# Side chains at the interface of a minibinder and a CHRD domain-containing protein

The starting design is a 67-residue minibinder that lays its first two helices across the strands of its target, a CHRD domain-containing protein from Bacteroidota. Every structure and outcome here comes from computation, and none from experiment.

Target sequence: MFLFSGCSPESQGVTSDEELRAHSKKRTYTTSLNGRNEVPSNESKGAGVAIVKISKDGNSIWYKVNTANVDDVWGAHFHLAPEGSNGGVVAALYANPDQPSGPANGVLAQGVITAEDVVGALAGDLDALIQAINDGMIYVNVHTEGIPSGELRGQL

Starting design: QKEYTIDELIEIFVELYAKYVEKVGAKEADGFFKTFAEALAIALDDEGNEDALQFLKALIEKYLEDN

This is the structural model for those sequences.
Amino acid sequence: MFLFSGCSPESQGVTSDEELRAHSKKRTYTTSLNGRNEVPSNESKGAGVAIVKISKDGNSIWYKVNTANVDDVWGAHFHLAPEGSNGGVVAALYANPDQPSGPANGVLAQGVITAEDVVGALAGDLDALIQAINDGMIYVNVHTEGIPSGELRGQL
Amino acid sequence: QKEYTIDELIEIFVELYAKYVEKVGAKEADGFFKTFAEALAIALDDEGNEDALQFLKALIEKYLEDN
């Protein structure tokens, strides 16, 4: 039986979030990716995780996207919009429109974004993208042939 | 005792999260995600933050033990 513990042992005997943060400024953003977060939501049984780390010098953004239980991924992007709204692409994380992934279990994409990789409304402006991430205005989504508008989504 | 790299912890977590989403739905599974994600972000932001890393390892080991 896979139980999600009703009592979180993390809240007992574990350093509080504020104590864990005492040693660094936040540069890493994470989100779950799922169909319920899409607008409109969908019934995909797929899931994913996006991890984004802004470099200490502010000149690059490292990213990693893992997925499970999705097929035929042709794209994954940063989009500019608040939670609950759709917005335009501002960076590509995965692009293979001519040869979609097939079953995508594991690392879908990993890489580094610099200013030249920023497109759309923030084109060329990495500082604006970083500010948008800090402001909660960037979401990650995953596009598949089954749901081309977006199958999995999460707000950073 | 098992030793995991941070990348291995991420891979194990994503598989557990996906199975949990399939079993109970994304809304309930995201509670599990948030606990892991907060510690992961701290471990990645603060190189050598052993407390955050040990918490991640303990969380993963508990879920593996329970399954």
């Amino acid at each position: 039986m896979f139980l999600f513990s009703g009592c979180s042992p993390e809240s007992q005997g574990v350093t509080s979030d504020e104590e864990l943060r005492a040693h660094s400024k936040k540069r890493t953003y994470t989100t779950s990716l799922n169909g319920r977060n899409e607008v409109p939501s969908n019934e995909s049984k797929g899931a994913g995780v996006a991890i984004v780390k802004i470099s200490k010098d502010g000149n690059s953004i490292w990213y990693k996207v893992n997925t499970a239980n999705v097929d035929d991924v042709w794209g994954a992007h940063f989009h500019l919009a608040p939670e609950g709204s759709n917005g335009g692409v501002v960076a590509a994380l995965y692009a293979n429109p001519d040869q979609p992934s097939g079953p995508a279990n594991g690392v879908l994409a990993q890489g580094v974004i610099t200013a030249e990789d920023v497109v759309g409304a923030l084109a060329g402006d990495l500082d604006a993208l970083i500010q948008a991430i800090n402001d909660g205005m960037i979401y990650v989504n995953v596009h598949t042939e089954g749901i081309p508008s977006g199958e999995l989504r999460g707000q950073l | 005792q098992k030793e995991y790299t941070i990348d291995e912890l991420i891979e194990i977590f994503v598989e557990l999260y996906a199975k949990y989403v399939e079993k109970v739905g994304a809304k309930e599974a995201d509670g599990f995600f948030k606990t892991f994600a907060e510690a992961l972000a701290i471990a990645l932001d603060d190189e050598g933050n052993e407390d955050a890393l040990q918490f991640l390892k303990a969380l993963i080991e508990k879920y593996l033990e329970d399954n």

On binder helix 1, Asp7 forms a salt bridge with target Lys64, while Ile10, Phe13, Val14 and Tyr17 cover a patch that includes target Ala47, Val49 and Ile51. Helix 2 follows target Thr28 to Ser32, with Phe33 near its middle and Asp45 at its end. Each mutant is compared with the working design, the best so far.

## Threonine in place of Tyr17, phenylalanine in place of Leu40, serine in place of Asp45, glutamine in place of Lys62

Q: What comes of changing all three helices?

A: The mutant comes out far behind in the prediction, with no reliable placement. Tyr17 lay against target Ser32 and Ala47, Leu40 against target Ile51, and Asp45 paired with target Arg21. Any of these could matter.

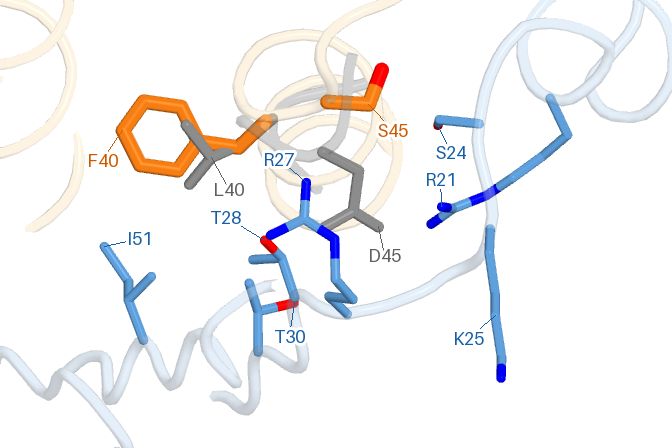
Serine in place of Asp45 and phenylalanine in place of Leu40, overlaid on the earlier pose near target Arg21, Thr28 and Ile51, with old side chains gray, new ones orange and target residues blue. Each close-up shows one of several predicted models, with close polar atoms joined by dashes; the text goes by what most predictions agree on, which may be fewer bonds.

## Lysine in place of Tyr17, phenylalanine in place of Tyr20, valine in place of Leu44, glutamate in place of Asp45

Q: How does this mostly conservative set fare?

A: It lands far behind in the prediction, without a dependable pose. Leu44 and Asp45 both met target Thr28, and Tyr20 had no lasting contact. Losing the ring at 17 is the sharpest chemical change, but is not isolated.

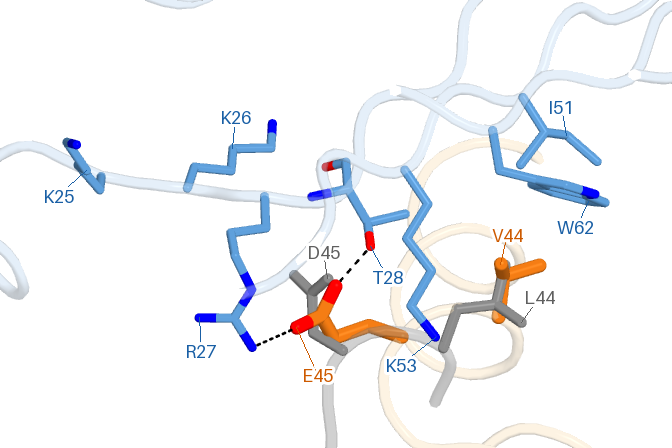
Glutamate in place of Asp45 and valine in place of Leu44, near target Arg27, Thr28 and Lys53.

## Leucine in place of Tyr17, leucine in place of Glu28

Q: What does a leucine on each interface helix do?

A: The prediction puts this mutant behind. Leu17 still reaches target Ala47 but loses target Ser32, suggesting that the ring spans the site better. Binder position 28 stays off the interface.

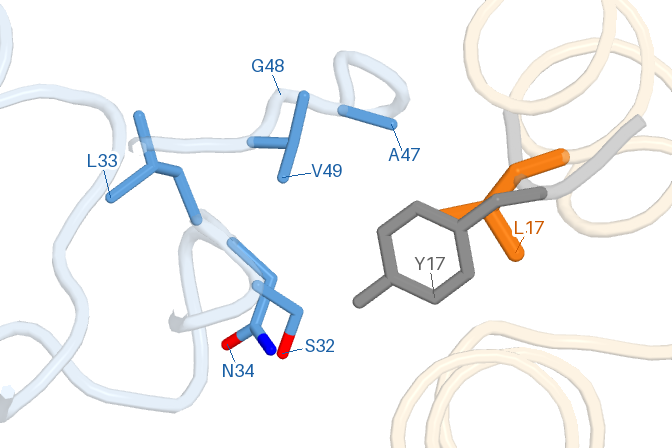
Leucine in place of Tyr17, near target Ser32 and Ala47.

## Tyrosine in place of Phe33, valine in place of Leu44

Q: How do these helix 2 changes compare?

A: They come out ahead in the prediction, and the mutant becomes the working design. Tyr33 keeps the ring's packing and adds hydrogen bonds to target Thr30 and the backbone of target Thr30 and Thr31. A hydroxyl plausibly suits this polar strand. Val44 extends its packing from target Thr28 to target Ile51 and Lys53, so either change may contribute, although binder Asp45 loses hold of target Arg27.

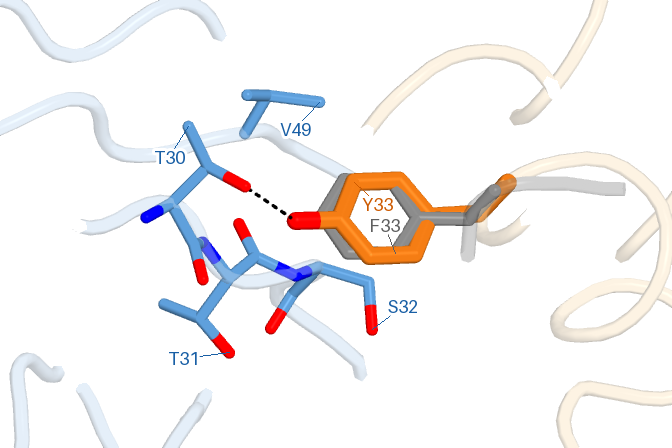
Tyrosine in place of Phe33, near target Thr30, Thr31 and Val49.

## Valine in place of Ile10, alanine in place of Glu22, phenylalanine in place of Tyr33, glycine in place of Ala41

Q: What happens when these side chains are trimmed?

A: The mutant falls behind in the prediction. Phe33 cannot make the hydroxyl's bonds to target Thr30 and Thr31, and Val10 no longer reaches target Lys64. This fits a useful hydroxyl, though glycine may also loosen the helix.

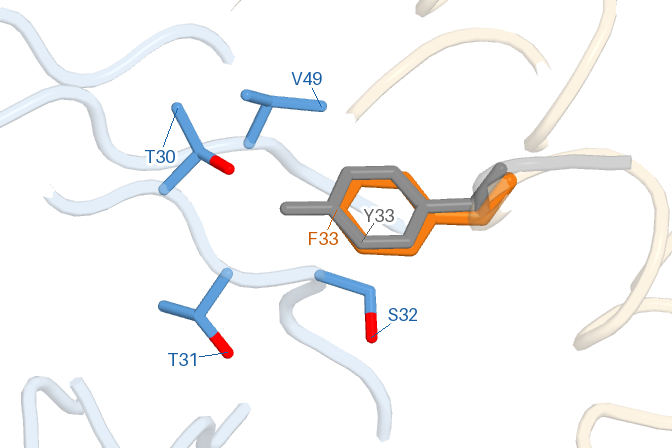
Phenylalanine in place of Tyr33, near target Thr30 and Thr31.

## Asparagine in place of Tyr33, methionine in place of Leu40

Q: How does helix 2 do with an amide and a flexible hydrophobe?

A: Far behind is where the prediction places it. Asn33 only grazes target Ser32, and Met40 trades target Thr30 and Ile51 for target Val49. Polarity without the ring's reach seems insufficient at 33.

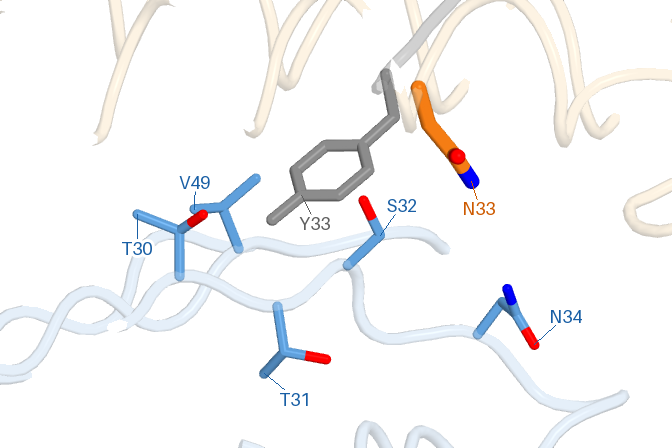
Asparagine in place of Tyr33, near target Thr30, Ser32 and Val49.

## Phenylalanine in place of Tyr17, leucine in place of Glu47

Q: What follows from making helix 1 and a loop less polar?

A: The mutant trails far behind in the prediction. In the working design, Tyr17 hydrogen-bonds to target Asn34 and Glu47 forms a salt bridge with target Lys53. Both links vanish while the ring's packing survives, which points to the polar contacts.

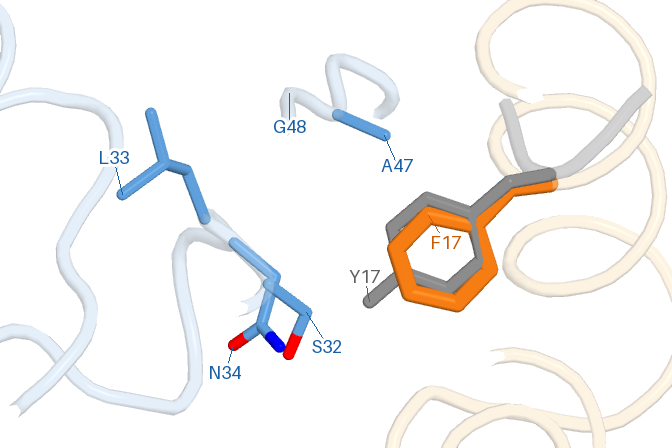
Phenylalanine in place of Tyr17, near target Ser32, Asn34 and Ala47.

## Serine in place of Tyr17, histidine in place of Tyr33

Q: How do smaller polar residues fare at these sites?

A: They come out behind in the prediction. Ser17 loses steady contact, His33 merely brushes target Ser32, and the binder shifts. Neither appears long enough to do tyrosine's job.

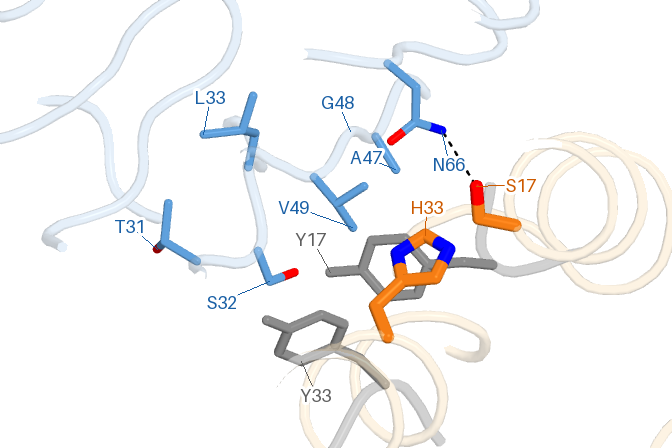
Histidine in place of Tyr33 and serine in place of Tyr17, near target Thr31, Ser32 and Ala47.

## Methionine in place of Ala18, arginine in place of Glu47

Q: What do added bulk and a reversed loop charge bring?

A: The prediction leaves this mutant far behind. Met18 presses into target Ala47, Gly48, Thr67 and Ala68, where alanine made only light contact. The pose moves, and the salt bridges to target Lys53 and Lys64 from Glu47 and Asp7 are lost. Crowding, the charge reversal or both may be responsible.

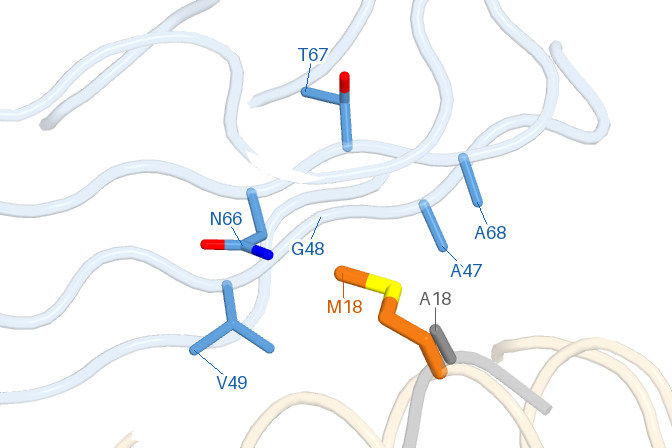
Methionine in place of Ala18, with the old binder overlaid on the new pose, near target Gly48 and Ala68.

## Asparagine in place of Asp7, arginine in place of Lys27, histidine in place of Tyr33, isoleucine in place of Glu47

Q: How does this scattered set compare?

A: It finishes far behind in the prediction, with its placement uncertain. The acids that paired with target Lys64 and Lys53 are gone, as is the hydroxyl at 33, while binder position 27, formerly beside target Arg36, stays positive. No single cause stands out.

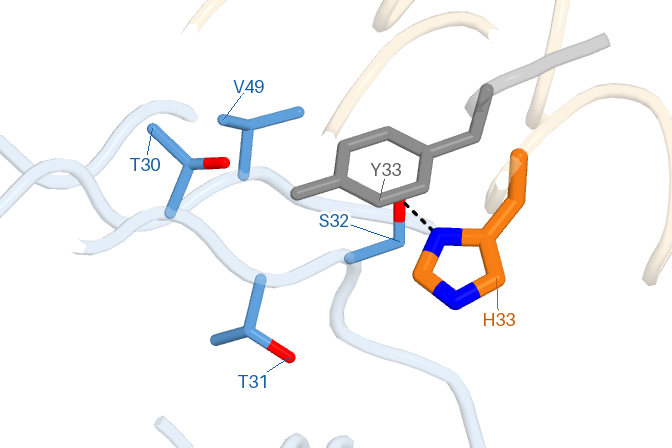
Histidine in place of Tyr33, near target Thr30 and Thr31.

## Tyrosine in place of Glu11, asparagine in place of Tyr17

Q: What if helix 1 carries its tyrosine elsewhere?

A: The mutant comes out far behind in the prediction. Tyr11 only skims target Gly106, while Asn17 keeps target Ala47 but loses target Ser32 and Asn34. The new ring apparently cannot compensate.

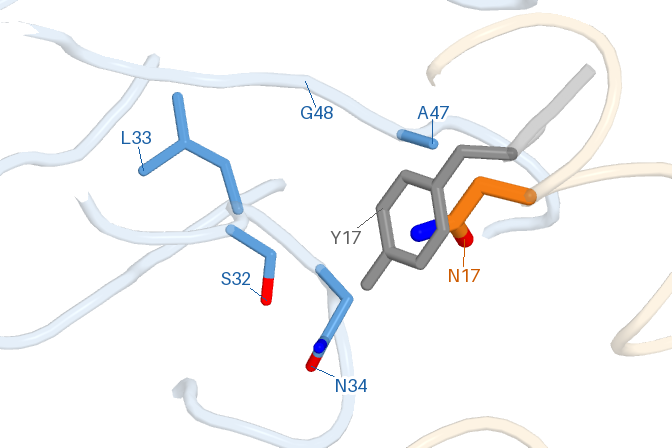
Asparagine in place of Tyr17, near target Ser32, Asn34 and Ala47.

## Isoleucine in place of Val21, aspartate in place of Ala41

Q: What do these slightly larger side chains do?

A: The prediction is about level, so the working design stays. Ile21 adds packing on target Lys45, and Asp41 hydrogen-bonds to target Thr30. Binder Tyr33, however, loses target Val49 and its bond to the target Thr31 backbone, so gains and losses may cancel.

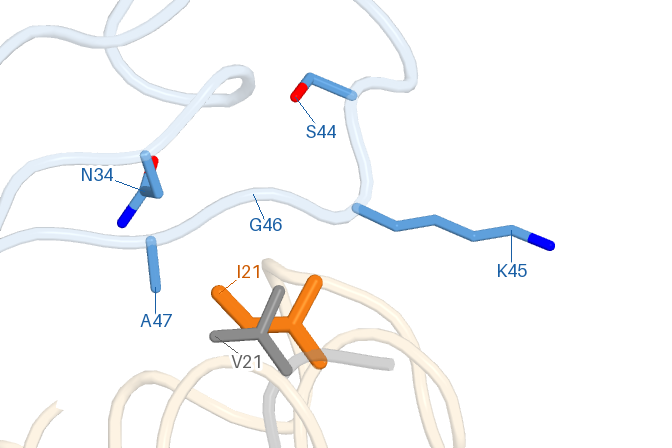
Isoleucine in place of Val21, near target Lys45 and Ala47.

## Tyrosine in place of Ile10, leucine in place of Tyr17, tyrosine in place of Lys27, leucine in place of Val44

Q: How does this rearrangement of bulk fare?

A: It drops far behind in the prediction, and no trustworthy pose emerges. Ile10 sat among target Ile51, Lys64 and Asn66, where a ring may not fit. Tyr17's bond to target Asn34 is also forfeited, leaving the cause open.

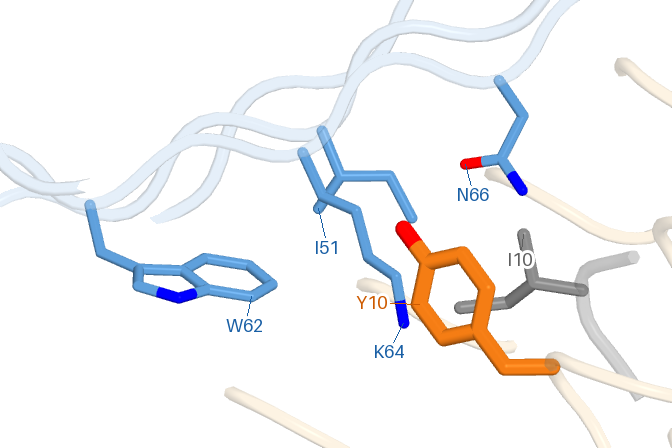
Tyrosine in place of Ile10, near target Ile51, Lys64 and Asn66.

## Lysine in place of Tyr17, valine in place of Ala26

Q: What comes of a long amine and a branched hydrophobe?

A: The pair ends up far behind in the prediction. Lys17 hydrogen-bonds to target Ser32 but loses target Asn34, and binder Asp30 loses its own bond to target Ser32. Val26 keeps alanine's contacts with target Asn34 and Arg36, making lysine the likelier cause.

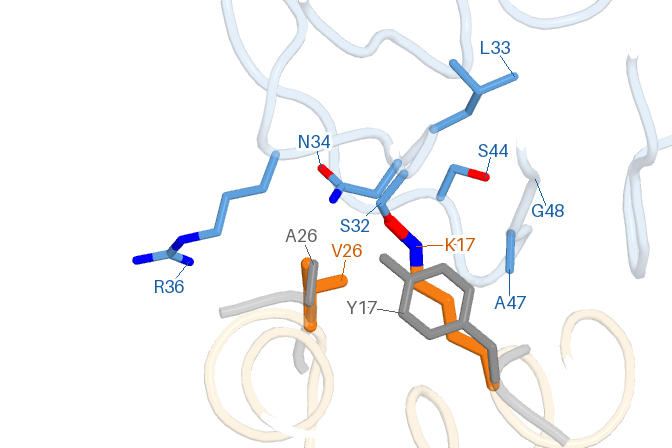
Lysine in place of Tyr17 and valine in place of Ala26, near target Ser32, Asn34 and Arg36.

## Isoleucine in place of Val21, glutamate in place of Ala41, glutamate in place of Asp45, arginine in place of Lys57

Q: How does a set including longer acids on helix 2 compare?

A: This mutant moves ahead in the prediction and becomes the working design. Glu41 forms a salt bridge with target Lys26 and hydrogen-bonds to target Thr30, while Glu45 pairs with target Arg27. Glutamate's length plausibly brings its charge within reach of this basic loop. Ile21 again adds target Lys45 and Arg57 stays off the interface, but no change is tested alone.

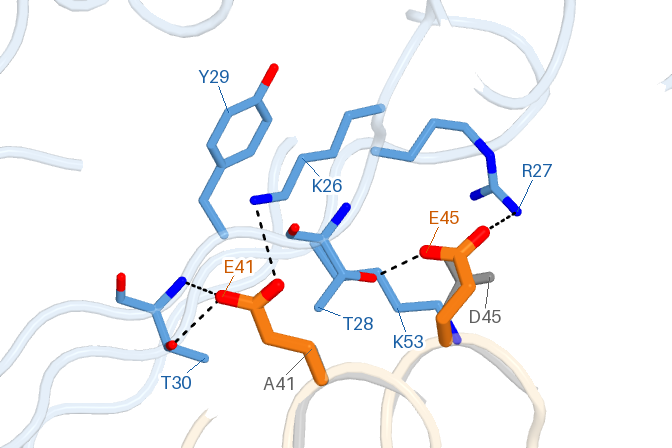
Glutamate in place of both Asp45 and Ala41, near target Lys26, Arg27 and Thr30.

## Tyrosine in place of Ile10, serine in place of Tyr17, lysine in place of Tyr33, tryptophan in place of Val44

Q: What if the rings sit toward the ends of the interface?

A: The result is far behind in the prediction, with no convincing placement. Both tyrosines flanking target Ser32 are removed, and large rings replace compact side chains that met target Ile51. Lost bonds and crowding are both plausible causes.

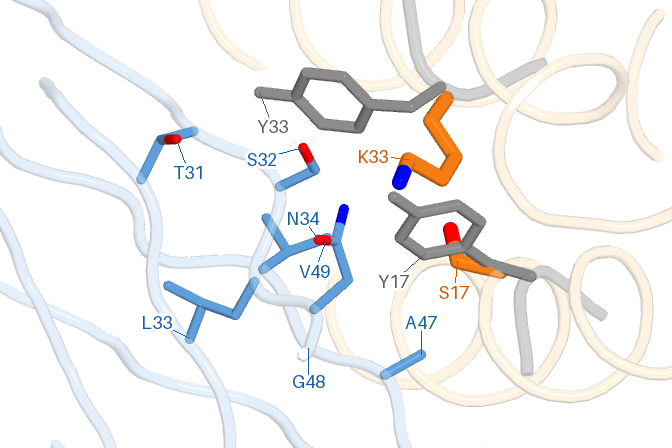
Lysine in place of Tyr33 and serine in place of Tyr17, overlaid on the earlier pose near target Thr31, Ser32 and Asn34.

## Threonine in place of Glu11, glutamine in place of Tyr17, arginine in place of Glu41, tyrosine in place of Glu47

Q: How does a more positive binder fare?

A: The prediction sets it far behind. Arg41 puts a like charge beside target Lys26, and Tyr47 loses the salt bridge to target Lys53. Gln17 bonds to the backbone of target Gly48 but gives up target Ser32 and Asn34. Repulsion probably compounds these losses.

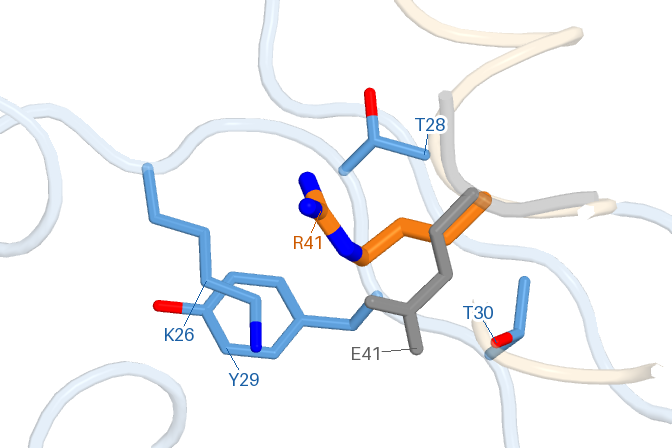
Arginine in place of Glu41, near target Lys26 and Thr30.

## Leucine in place of Phe13, valine in place of Ala26, glutamate in place of Asp30, valine in place of Ile60

Q: What do these modest changes across the helices do?

A: They come out ahead in the prediction, giving a new working design. Glu30 hydrogen-bonds to target Ser32, which Asp30 now only grazed. Leu13 leaves target Val49, but binder Phe36 takes up that contact. Val26 keeps its partners and Val60 has none. The longer acid may help, though its share is unknown.

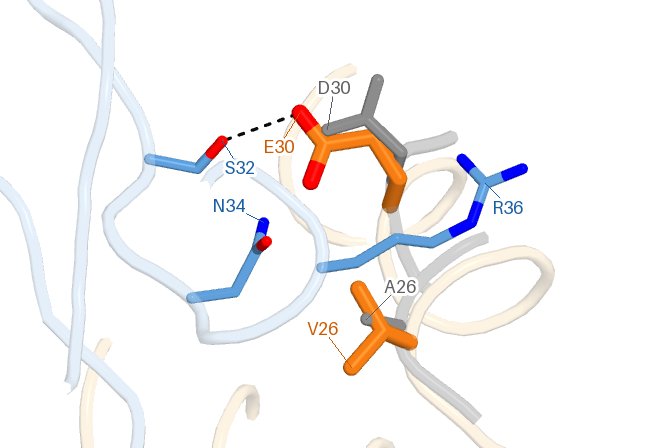
Valine in place of Ala26 and glutamate in place of Asp30, near target Ser32, Asn34 and Arg36.

## What the predictions favor

This last working design is the best overall, far ahead of the start in the prediction and with a confidently modelled interface.

Final design: QKEYTIDELIEILVELYAKYIEKVGVKEAEGFYKTFAEALEIAVEDEGNEDALQFLRALVEKYLEDN

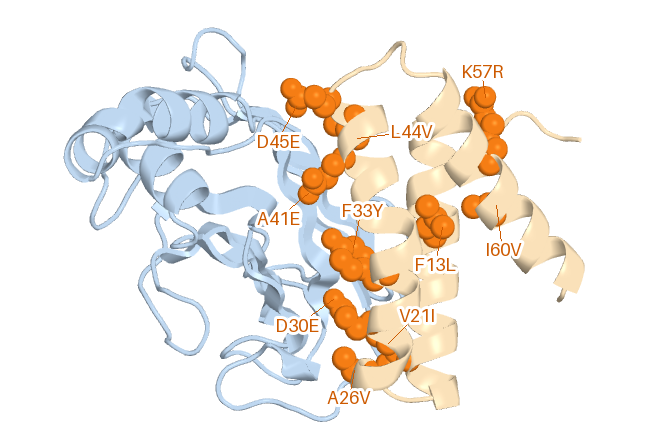
The whole final complex, with the target pale blue, the binder pale orange and side chains that differ from the start as orange spheres.

The predictions favor tyrosine at binder positions 17 and 33, where rings cover the target's strands and hydroxyls reach target Asn34, Thr30 and Thr31. Every mutant replacing either tyrosine falls behind, though always alongside other changes.

Aliphatic side chains at binder positions 10, 14, 21, 40 and 44 supply packing around target Ala47, Val49 and Ile51. Acids suit the basic rim: binder Asp7 for target Lys64, Glu41 for target Lys26 and Glu45 for target Arg27. Binder Glu30 reaches target Ser32. Binder Glu47 also seems worth keeping, although its salt bridge to target Lys53 is absent from the final model.

The predictions argue against large rings at binder positions 10 and 44, bulk at 18, positive charge at 41 or 47, and giving up either central tyrosine.